Target, transcription and mRNA export factor ENY2 from Neopterygii: MSKDSQMRAAINQKLIEMGERERLKELLRAKLVECGWKDQLKAHCKDVIREKGLEHVTVEDLVTEVTPKGRALVPDSVKKELLQRIRAFLAQHVTL

Starting nanobody (VHH): QVQLQESGGGLVQAGGSLRLSCAASGRTFGILIMGWFRKAPGKEREFVAAIIANGDNAYYADSVKGRFAFSRDNAKNTVYLQMNSLKPEDTAVYYCVALVLLDVLSLDLRLKIYWGQGTQVTVSS

The predicted pose of the binder on its target:
Amino acid sequence: MSKDSQMRAAINQKLIEMGERERLKELLRAKLVECGWKDQLKAHCKDVIREKGLEHVTVEDLVTEVTPKGRALVPDSVKKELLQRIRAFLAQHVTL
Amino acid sequence: QVQLQESGGGLVQAGGSLRLSCAASGRTFGILIMGWFRKAPGKEREFVAAIIANGDNAYYADSVKGRFAFSRDNAKNTVYLQMNSLKPEDTAVYYCVALVLLDVLSLDLRLKIYWGQGTQVTVSS
Repeated sequence: MSKDSQMRAAINQKLIEMGERERLKELLRAKLVECGWKDQLKAHCKDVIREKGLEHVTVEDLVTEVTPKGRALVPDSVKKELLQRIRAFLAQHVTL
Repeated sequence: QVQLQESGGGLVQAGGSLRLSCAASGRTFGILIMGWFRKAPGKEREFVAAIIANGDNAYYADSVKGRFAFSRDNAKNTVYLQMNSLKPEDTAVYYCVALVLLDVLSLDLRLKIYWGQGTQVTVSS
């Protein structure tokens, strides 16, 4: 196993072992609620249904159209906050 | 996606000093760690120094502790390695590295290491 592969695995395992991965998921959820992400995504879903017609839209159509939009609707400030949280975690719990 | 450009290498006599620079460009948003590795002929590449999470918590290899100082200029997106009390065994190509989180939303921590081209440091007796 390469040195960088071992480092990546160790960081991931540390995040899981200390529950930080779950805390990051909760932070993301809370921030998405705060910024109205769900309502914006619902509006996009309605647009997809309107475009294809209710009788012809499938779950696969919605997933295909909605997933990229859902990721695009996450504000950069939320991504930055998650990243800063990860950096702080590494500084406290990982030595090189 | 991330580009690293080293500079500041050169020839110096034992006991002398050099300051290496590494400028990061491209999609630097995801950088978690910046650091330096070095490669001398006939030896394996070795860790020199790194900064994790912020510019104030630097880590050093035992062979350089007390002699090398890592610092950061956030305005220029640049890190520095101040190398003092240089010894002939410090002769190597020094590589800047960045550990980058590719997708913060996945939380599976897809990480990639980017390497610069290297800068030669030669310390003569």

The site on ENY2 is mostly helical. It combines an N-terminal stretch from K3 to L28 with a C-terminal stretch from R71 to L96, and mixes hydrophobic side chains with charged ones. Residues are numbered sequentially along each chain, not by an antibody scheme. All structures and outcomes described here are predictions, and none comes from an experiment.

In the starting design, the binder's CDR1 and CDR2 lie along the target's C-terminal stretch, while CDR3 reaches both stretches. Each variant is made from the incumbent, the best design so far, and compared with it. Mutations carry forward only when the variant becomes the incumbent.

The first variant, F29W with D103W, ranks lower than the start. Binder F29 originally rests against target K79, K80 and L83, and binder D103 forms a salt bridge with target R71. Tryptophan adds bulk at both positions and removes the charge at 103. The variant cannot be placed reliably on the target, so its new contacts are unknown.

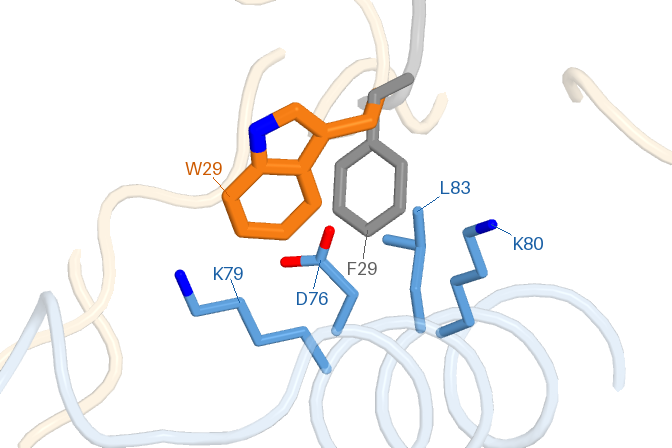
F29W, with the old side chain in gray, the new one in orange, and target D76, K79, K80 and L83 in blue. Dashes in these pictures mark polar contacts in a single prediction; some don't hold up in repeat predictions, and the text doesn't count them.

With I52V and A53V in CDR2, computed binding goes up, and the variant becomes the incumbent. Binder V52 keeps the contacts with target L90 and A91 and adds R87, while position 53 stays against that same arginine. Trimming one side chain and enlarging its neighbor may fit the loop better to the helix, though neither mutation is tested alone.

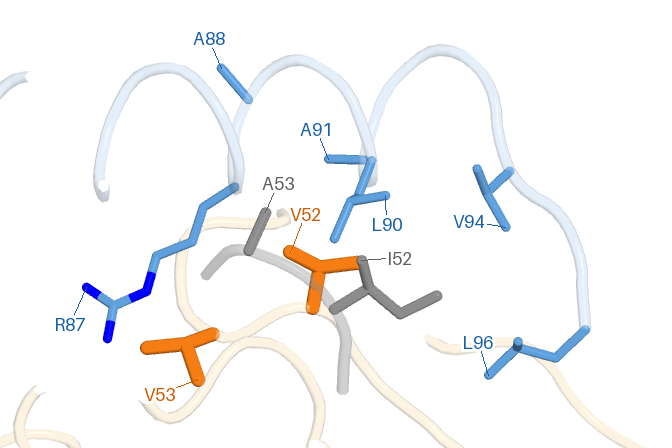
I52V and A53V beside target R87, L90 and A91.

Combining I33R, N54H, V104D and L111Q gives a variant that ranks far lower and has no dependable docked position. In the incumbent, binder I33 contacts target L96, V104 contacts target K79, L82 and L83, and L111 contacts target R8 and I11. Binder N54 only grazes target R87. Putting charged or polar groups into three hydrophobic contacts is a plausible cause, but their shares cannot be separated.

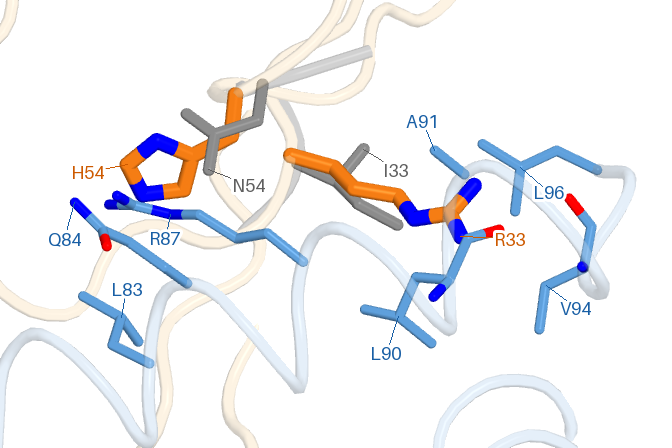
I33R and N54H, laid onto the earlier design's pose, near target R87, L90 and L96.

A58P with D108N ranks higher, and both mutations carry forward. Binder position 58 makes no lasting contact with the target in either form. At 108, a salt bridge with target R21 gives way to marginal contact with target N12 and R21. Elsewhere, binder I33, F37 and I113 gain contacts with target L90, M7 and R8, respectively. This broader packing may outweigh the lost charge pair.

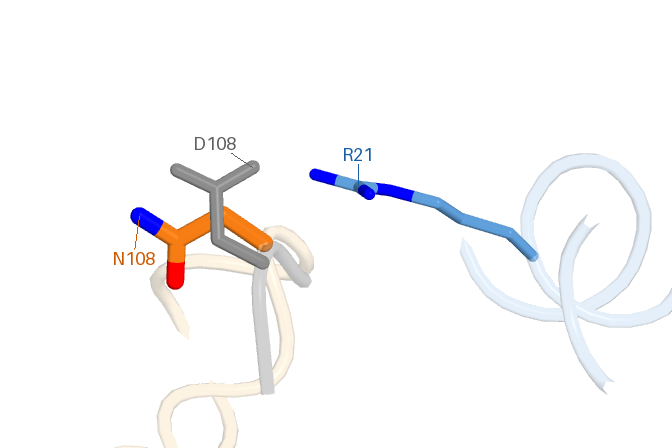
D108N beside target R21.

F29D alone raises computed binding and yields a new incumbent. The ring's contacts with target K79, K80 and L83 disappear, while the backbone hydrogen bond to target R87 remains. Binder L109 gains a backbone hydrogen bond to target N12, and binder W115 loses its packing against target D4. The ring is evidently dispensable. A smaller or acidic residue may suit these lysine-rich surroundings, although no salt bridge appears.

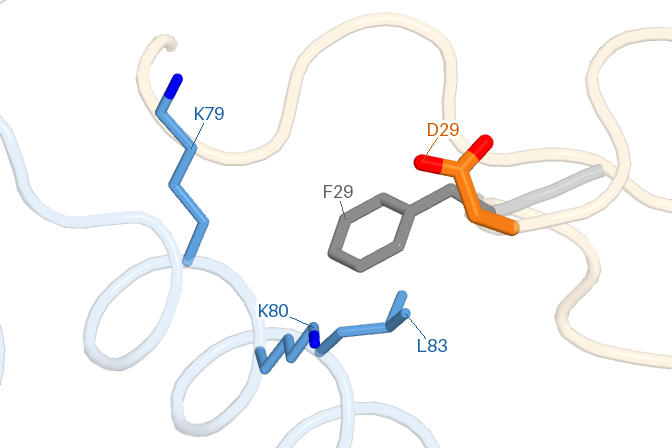
F29D near target K79, K80 and L83.

N54G and S106D leave computed binding about the same, so the incumbent stays. Binder position 54 loses its faint contact with target R87, and 106 engages the target neither before nor after. Binder W115 regains target D4, while binder L107 loses target L24 and L109 loses its hydrogen bond to target N12. These shifts appear minor or offsetting.

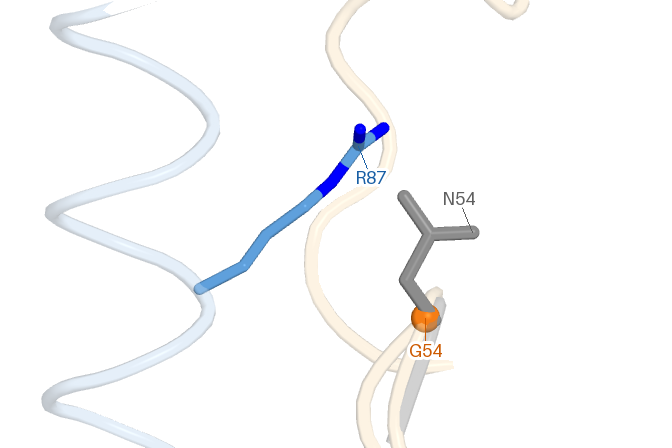
N54G beside target R87.

The single mutation L99R sends computed binding sharply down. Binder L99 lies against target I11, whereas the arginine contacts target M7 and forms a salt bridge with target D4. Binder I33, L111 and I113 also lose their contacts with target L90, I11 and D4, respectively. The new charge pair apparently cannot make up for disturbed hydrophobic packing, particularly around target I11.

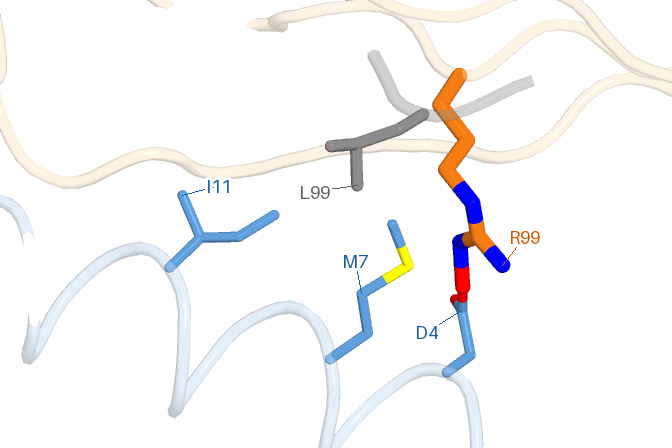
L99R among target D4, M7 and I11.

A variant carrying D29G, G55S, S106D and R110K ranks higher and takes over as the incumbent. Binder G29 keeps the backbone hydrogen bond to target R87, which needs no side chain. Binder S55 brushes target A91, and positions 106 and 110 still have no consistent partner. Binder L107 trades target L24 for L28, W115 regains target D4, and L109 loses its hydrogen bond to target N12. The mutated residues' own contacts do not explain the gain.

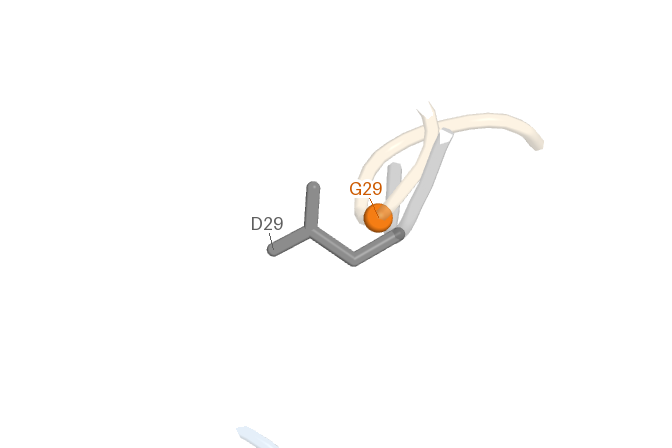
D29G, with no target residue close enough to be drawn.

With I31V, L32M, V53Y and L101F, the design ranks far lower, and its placement on the target becomes uncertain. In the incumbent, binder I31 and V53 meet target R87 through a backbone hydrogen bond and packing, respectively. Binder L32 sits against target I86 and L90, and L101 just reaches target L83 and I86. Two new aromatic rings may crowd this helix face, but no single mutation can be blamed.

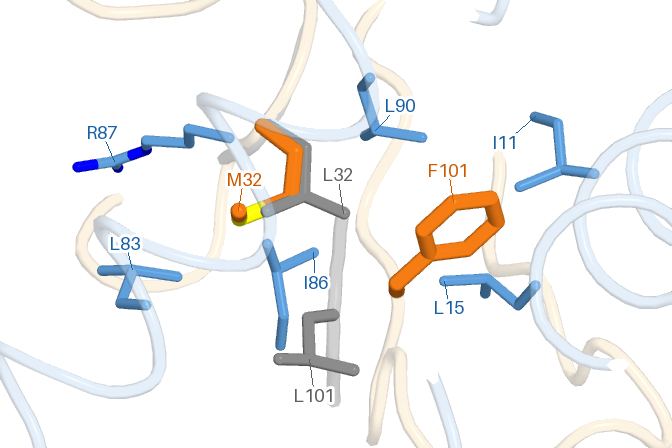
L32M and L101F, laid onto the earlier design's pose, near target L83, I86, R87 and L90.

Computed binding falls steeply for D103A with I113Y. Alanine removes the salt bridge to target R71, and nearby binder V104 and L105 both lose target K79. Binder Y113 keeps target D4, M7 and R8 and adds L96. Binder L109 gains target N12 and I86, but L99 loses target I11. Losing the salt bridge may loosen this part of CDR3, although the larger residue at 113 could also contribute.

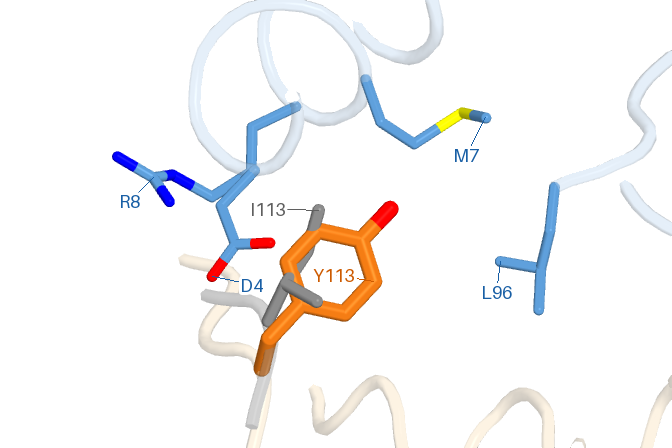
I113Y among target D4, M7, R8 and L96.

I31M with L107N ranks about level with the incumbent and is not kept. Binder M31 preserves the backbone hydrogen bond to target R87. Binder N107 stays against target K25 but gives up target L28 and a backbone hydrogen bond to target R21. Binder L105 picks up target L28 and F37 reaches target K3, which may compensate.

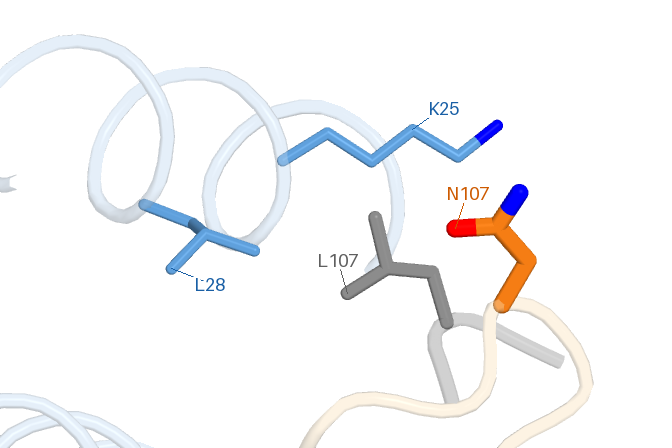
L107N beside target K25 and L28.

Pairing G29F with I113T lowers computed binding. Binder F29 recovers its original contacts with target K79, K80 and L83. Binder T113 hydrogen-bonds to target D4 and R8 but no longer packs against M7 or R8. Binder F37 also loses target M7 and L96, and Y59 exchanges its hydrogen bond to target L96 for packing. Either mutation could be responsible, since phenylalanine has already ranked below aspartate at 29 and threonine offers less hydrophobic surface than isoleucine.

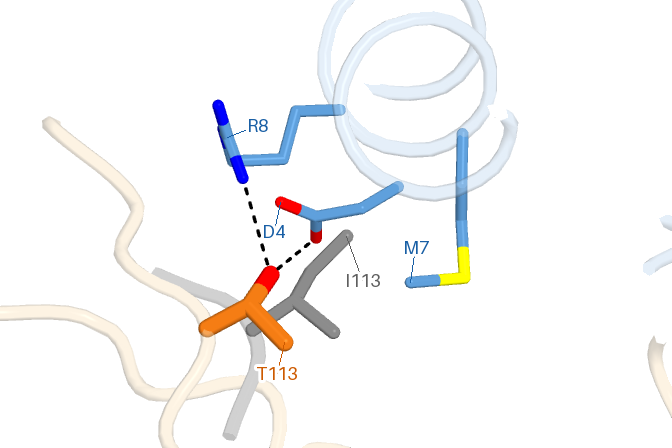
I113T beside target D4, M7 and R8.

On its own, Y59I ranks far lower. The binder's tyrosine lies against target T95 and hydrogen-bonds to the backbone of target L96. Isoleucine, shorter and lacking a hydroxyl, does neither and only skims target V94. Binder F37 loses target L96 as well, suggesting that Y59 helps hold the target's C-terminal end against the nanobody framework.

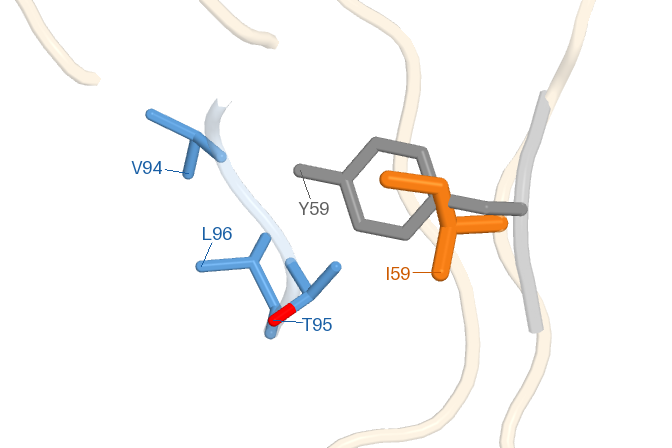
Y59I near target V94, T95 and L96.

L111M makes little difference to computed binding, and the incumbent stands. Methionine keeps the contact with target I11 but loses target R8. Binder F37 gains target K3, and binder N108 gains a backbone hydrogen bond to target R21. Another hydrophobic side chain of similar size seems able to serve here.

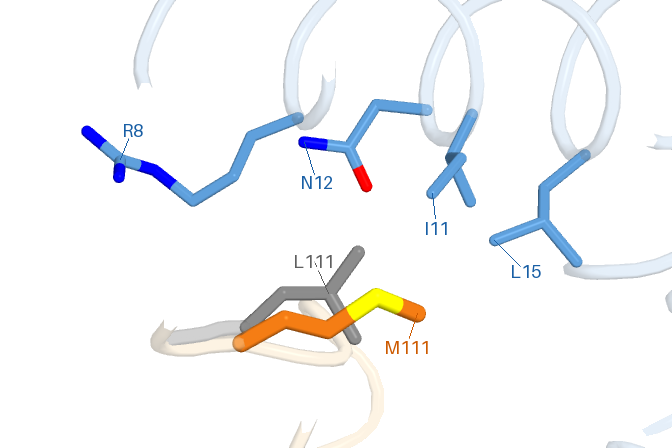
L111M among target R8, I11, N12 and L15.

I33N and I113P together drive computed binding far down. Binder N33 retains target L96 but loses L90, and binder P113 retains target D4 but loses M7 and R8. Binder F37, L107 and W115 lose packing against target M7, L28 and D4, respectively. Both mutations reduce hydrophobic contact, and proline may also distort the end of CDR3.

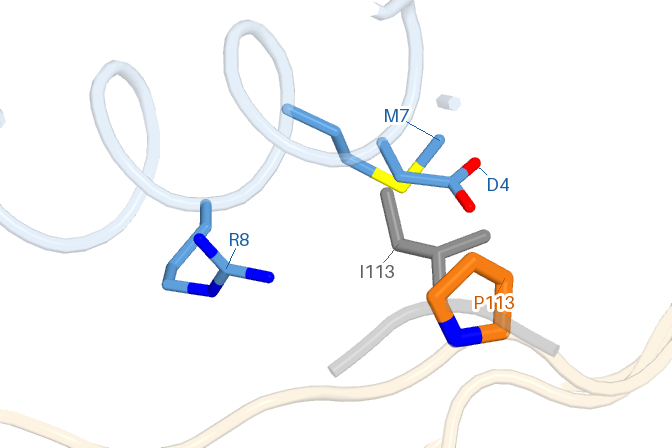
I113P beside target D4, M7 and R8.

For L109Y with L111I, the ranking is essentially unchanged, and neither mutation is adopted. Binder Y109 keeps target L15 and R21 and extends to L24 and I86, while binder I111 preserves target R8 and I11. Among other shifts, binder L32 loses target I86 and L99 swaps target I11 for M7 and L96. Packing seems to be redistributed with no net benefit.

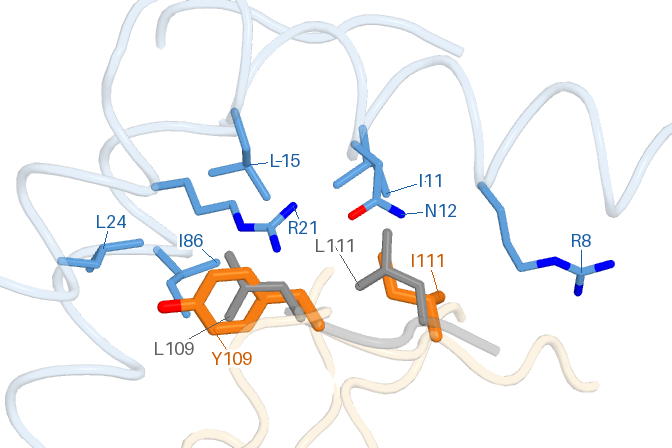
L109Y and L111I among target R8, I11, L15, R21, L24 and I86.

L105F with L109V ranks lower. Binder F105 keeps target R71 and V74 and reaches target W37 and G70, but both it and binder V104 lose target K79. The shorter V109 holds target L15 and loses R21, and binder I113 loses target R8. New contacts, including binder L101 with target L83 and I86, apparently do not offset these losses.

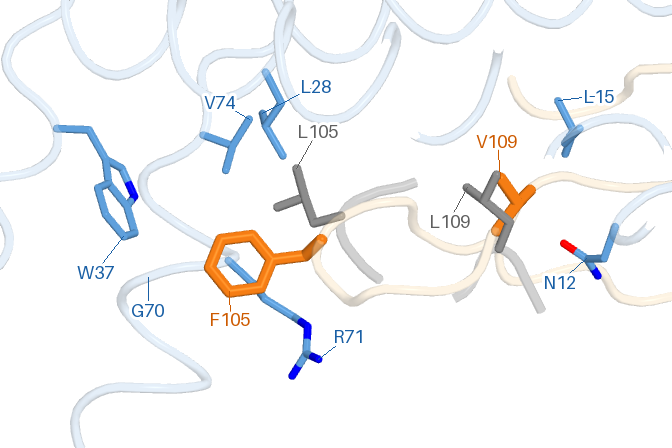
L105F and L109V near target L15, W37, G70, R71 and V74.

When D103Y accompanies L109V, computed binding goes down by a wide margin. Binder Y103 finds no stable partner in place of the salt bridge to target R71, and V109 makes only glancing contact with target N12 and L24. Binder L101 again gains target L83 and I86, but V104 loses target K79 and L105 loses target V74 and K79. The resemblance to the D103A variant suggests that the salt bridge positions the binder residues that follow it.

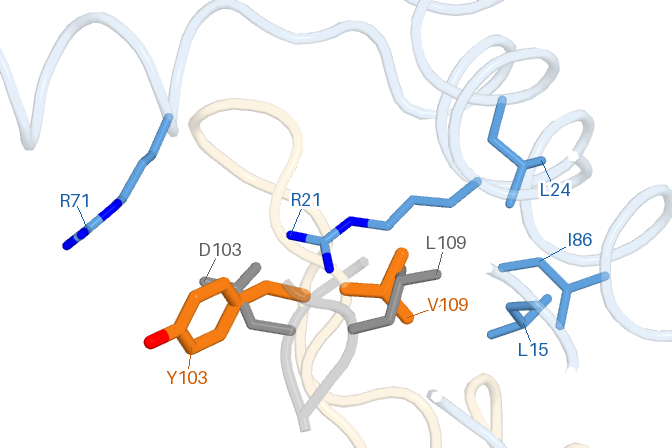
L109V and D103Y near target L15, R21, L24, R71 and I86.

The best design overall is the incumbent established by D29G, G55S, S106D and R110K. Relative to the start, it carries F29G, I52V, A53V, G55S, A58P, S106D, D108N and R110K. It ranks far higher than the start, and its interface is predicted with confidence.

Final nanobody: QVQLQESGGGLVQAGGSLRLSCAASGRTGGILIMGWFRKAPGKEREFVAAIVVNSDNPYYADSVKGRFAFSRDNAKNTVYLQMNSLKPEDTAVYYCVALVLLDVLDLNLKLKIYWGQGTQVTVSS

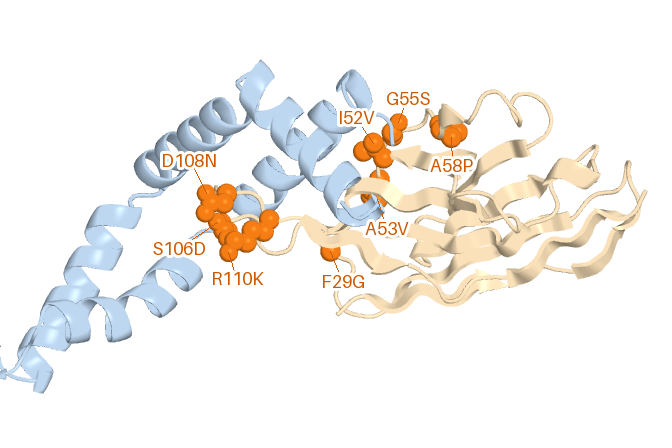
The whole final complex, with the target in pale blue, the binder in pale orange, and side chains that differ from the start as orange spheres.

The predictions favor a binder that covers the ENY2 helices with medium-sized hydrophobic side chains, secured by a few polar anchors. Binder L32, I33, V52 and V53 cover the region of target I86, R87, L90 and A91, while the binder backbone at 29 and 31 hydrogen-bonds to target R87. The higher-ranked designs have aspartate or glycine at 29. Tyrosine is strongly favored over isoleucine at binder position 59, where it holds the target's C-terminal end alongside framework F37 and F47.

In CDR3, the predictions favor leucine at 99 and leucine, methionine or isoleucine at 111, near target I11, with isoleucine at 113 against target D4, M7 and R8. They also favor aspartate at 103 facing target R71, followed by aliphatic V104 and L105 against target K79. Every variant that replaces binder D103 or I113 ranks lower, though each also carries another mutation. There is more latitude at binder positions 31, 107 and 109, where variants containing methionine, asparagine and tyrosine, respectively, hold their rank.

The clearest predicted liabilities in the binder are arginine at 99, isoleucine at 59 and, less severely, phenylalanine at 29. Combined mutations also argue against polar residues at 33 and 104, valine at 109, and added aromatic bulk at 53, 101 and 105. Across these predictions, a new salt bridge or hydrogen bond is a poor trade when it costs established hydrophobic packing.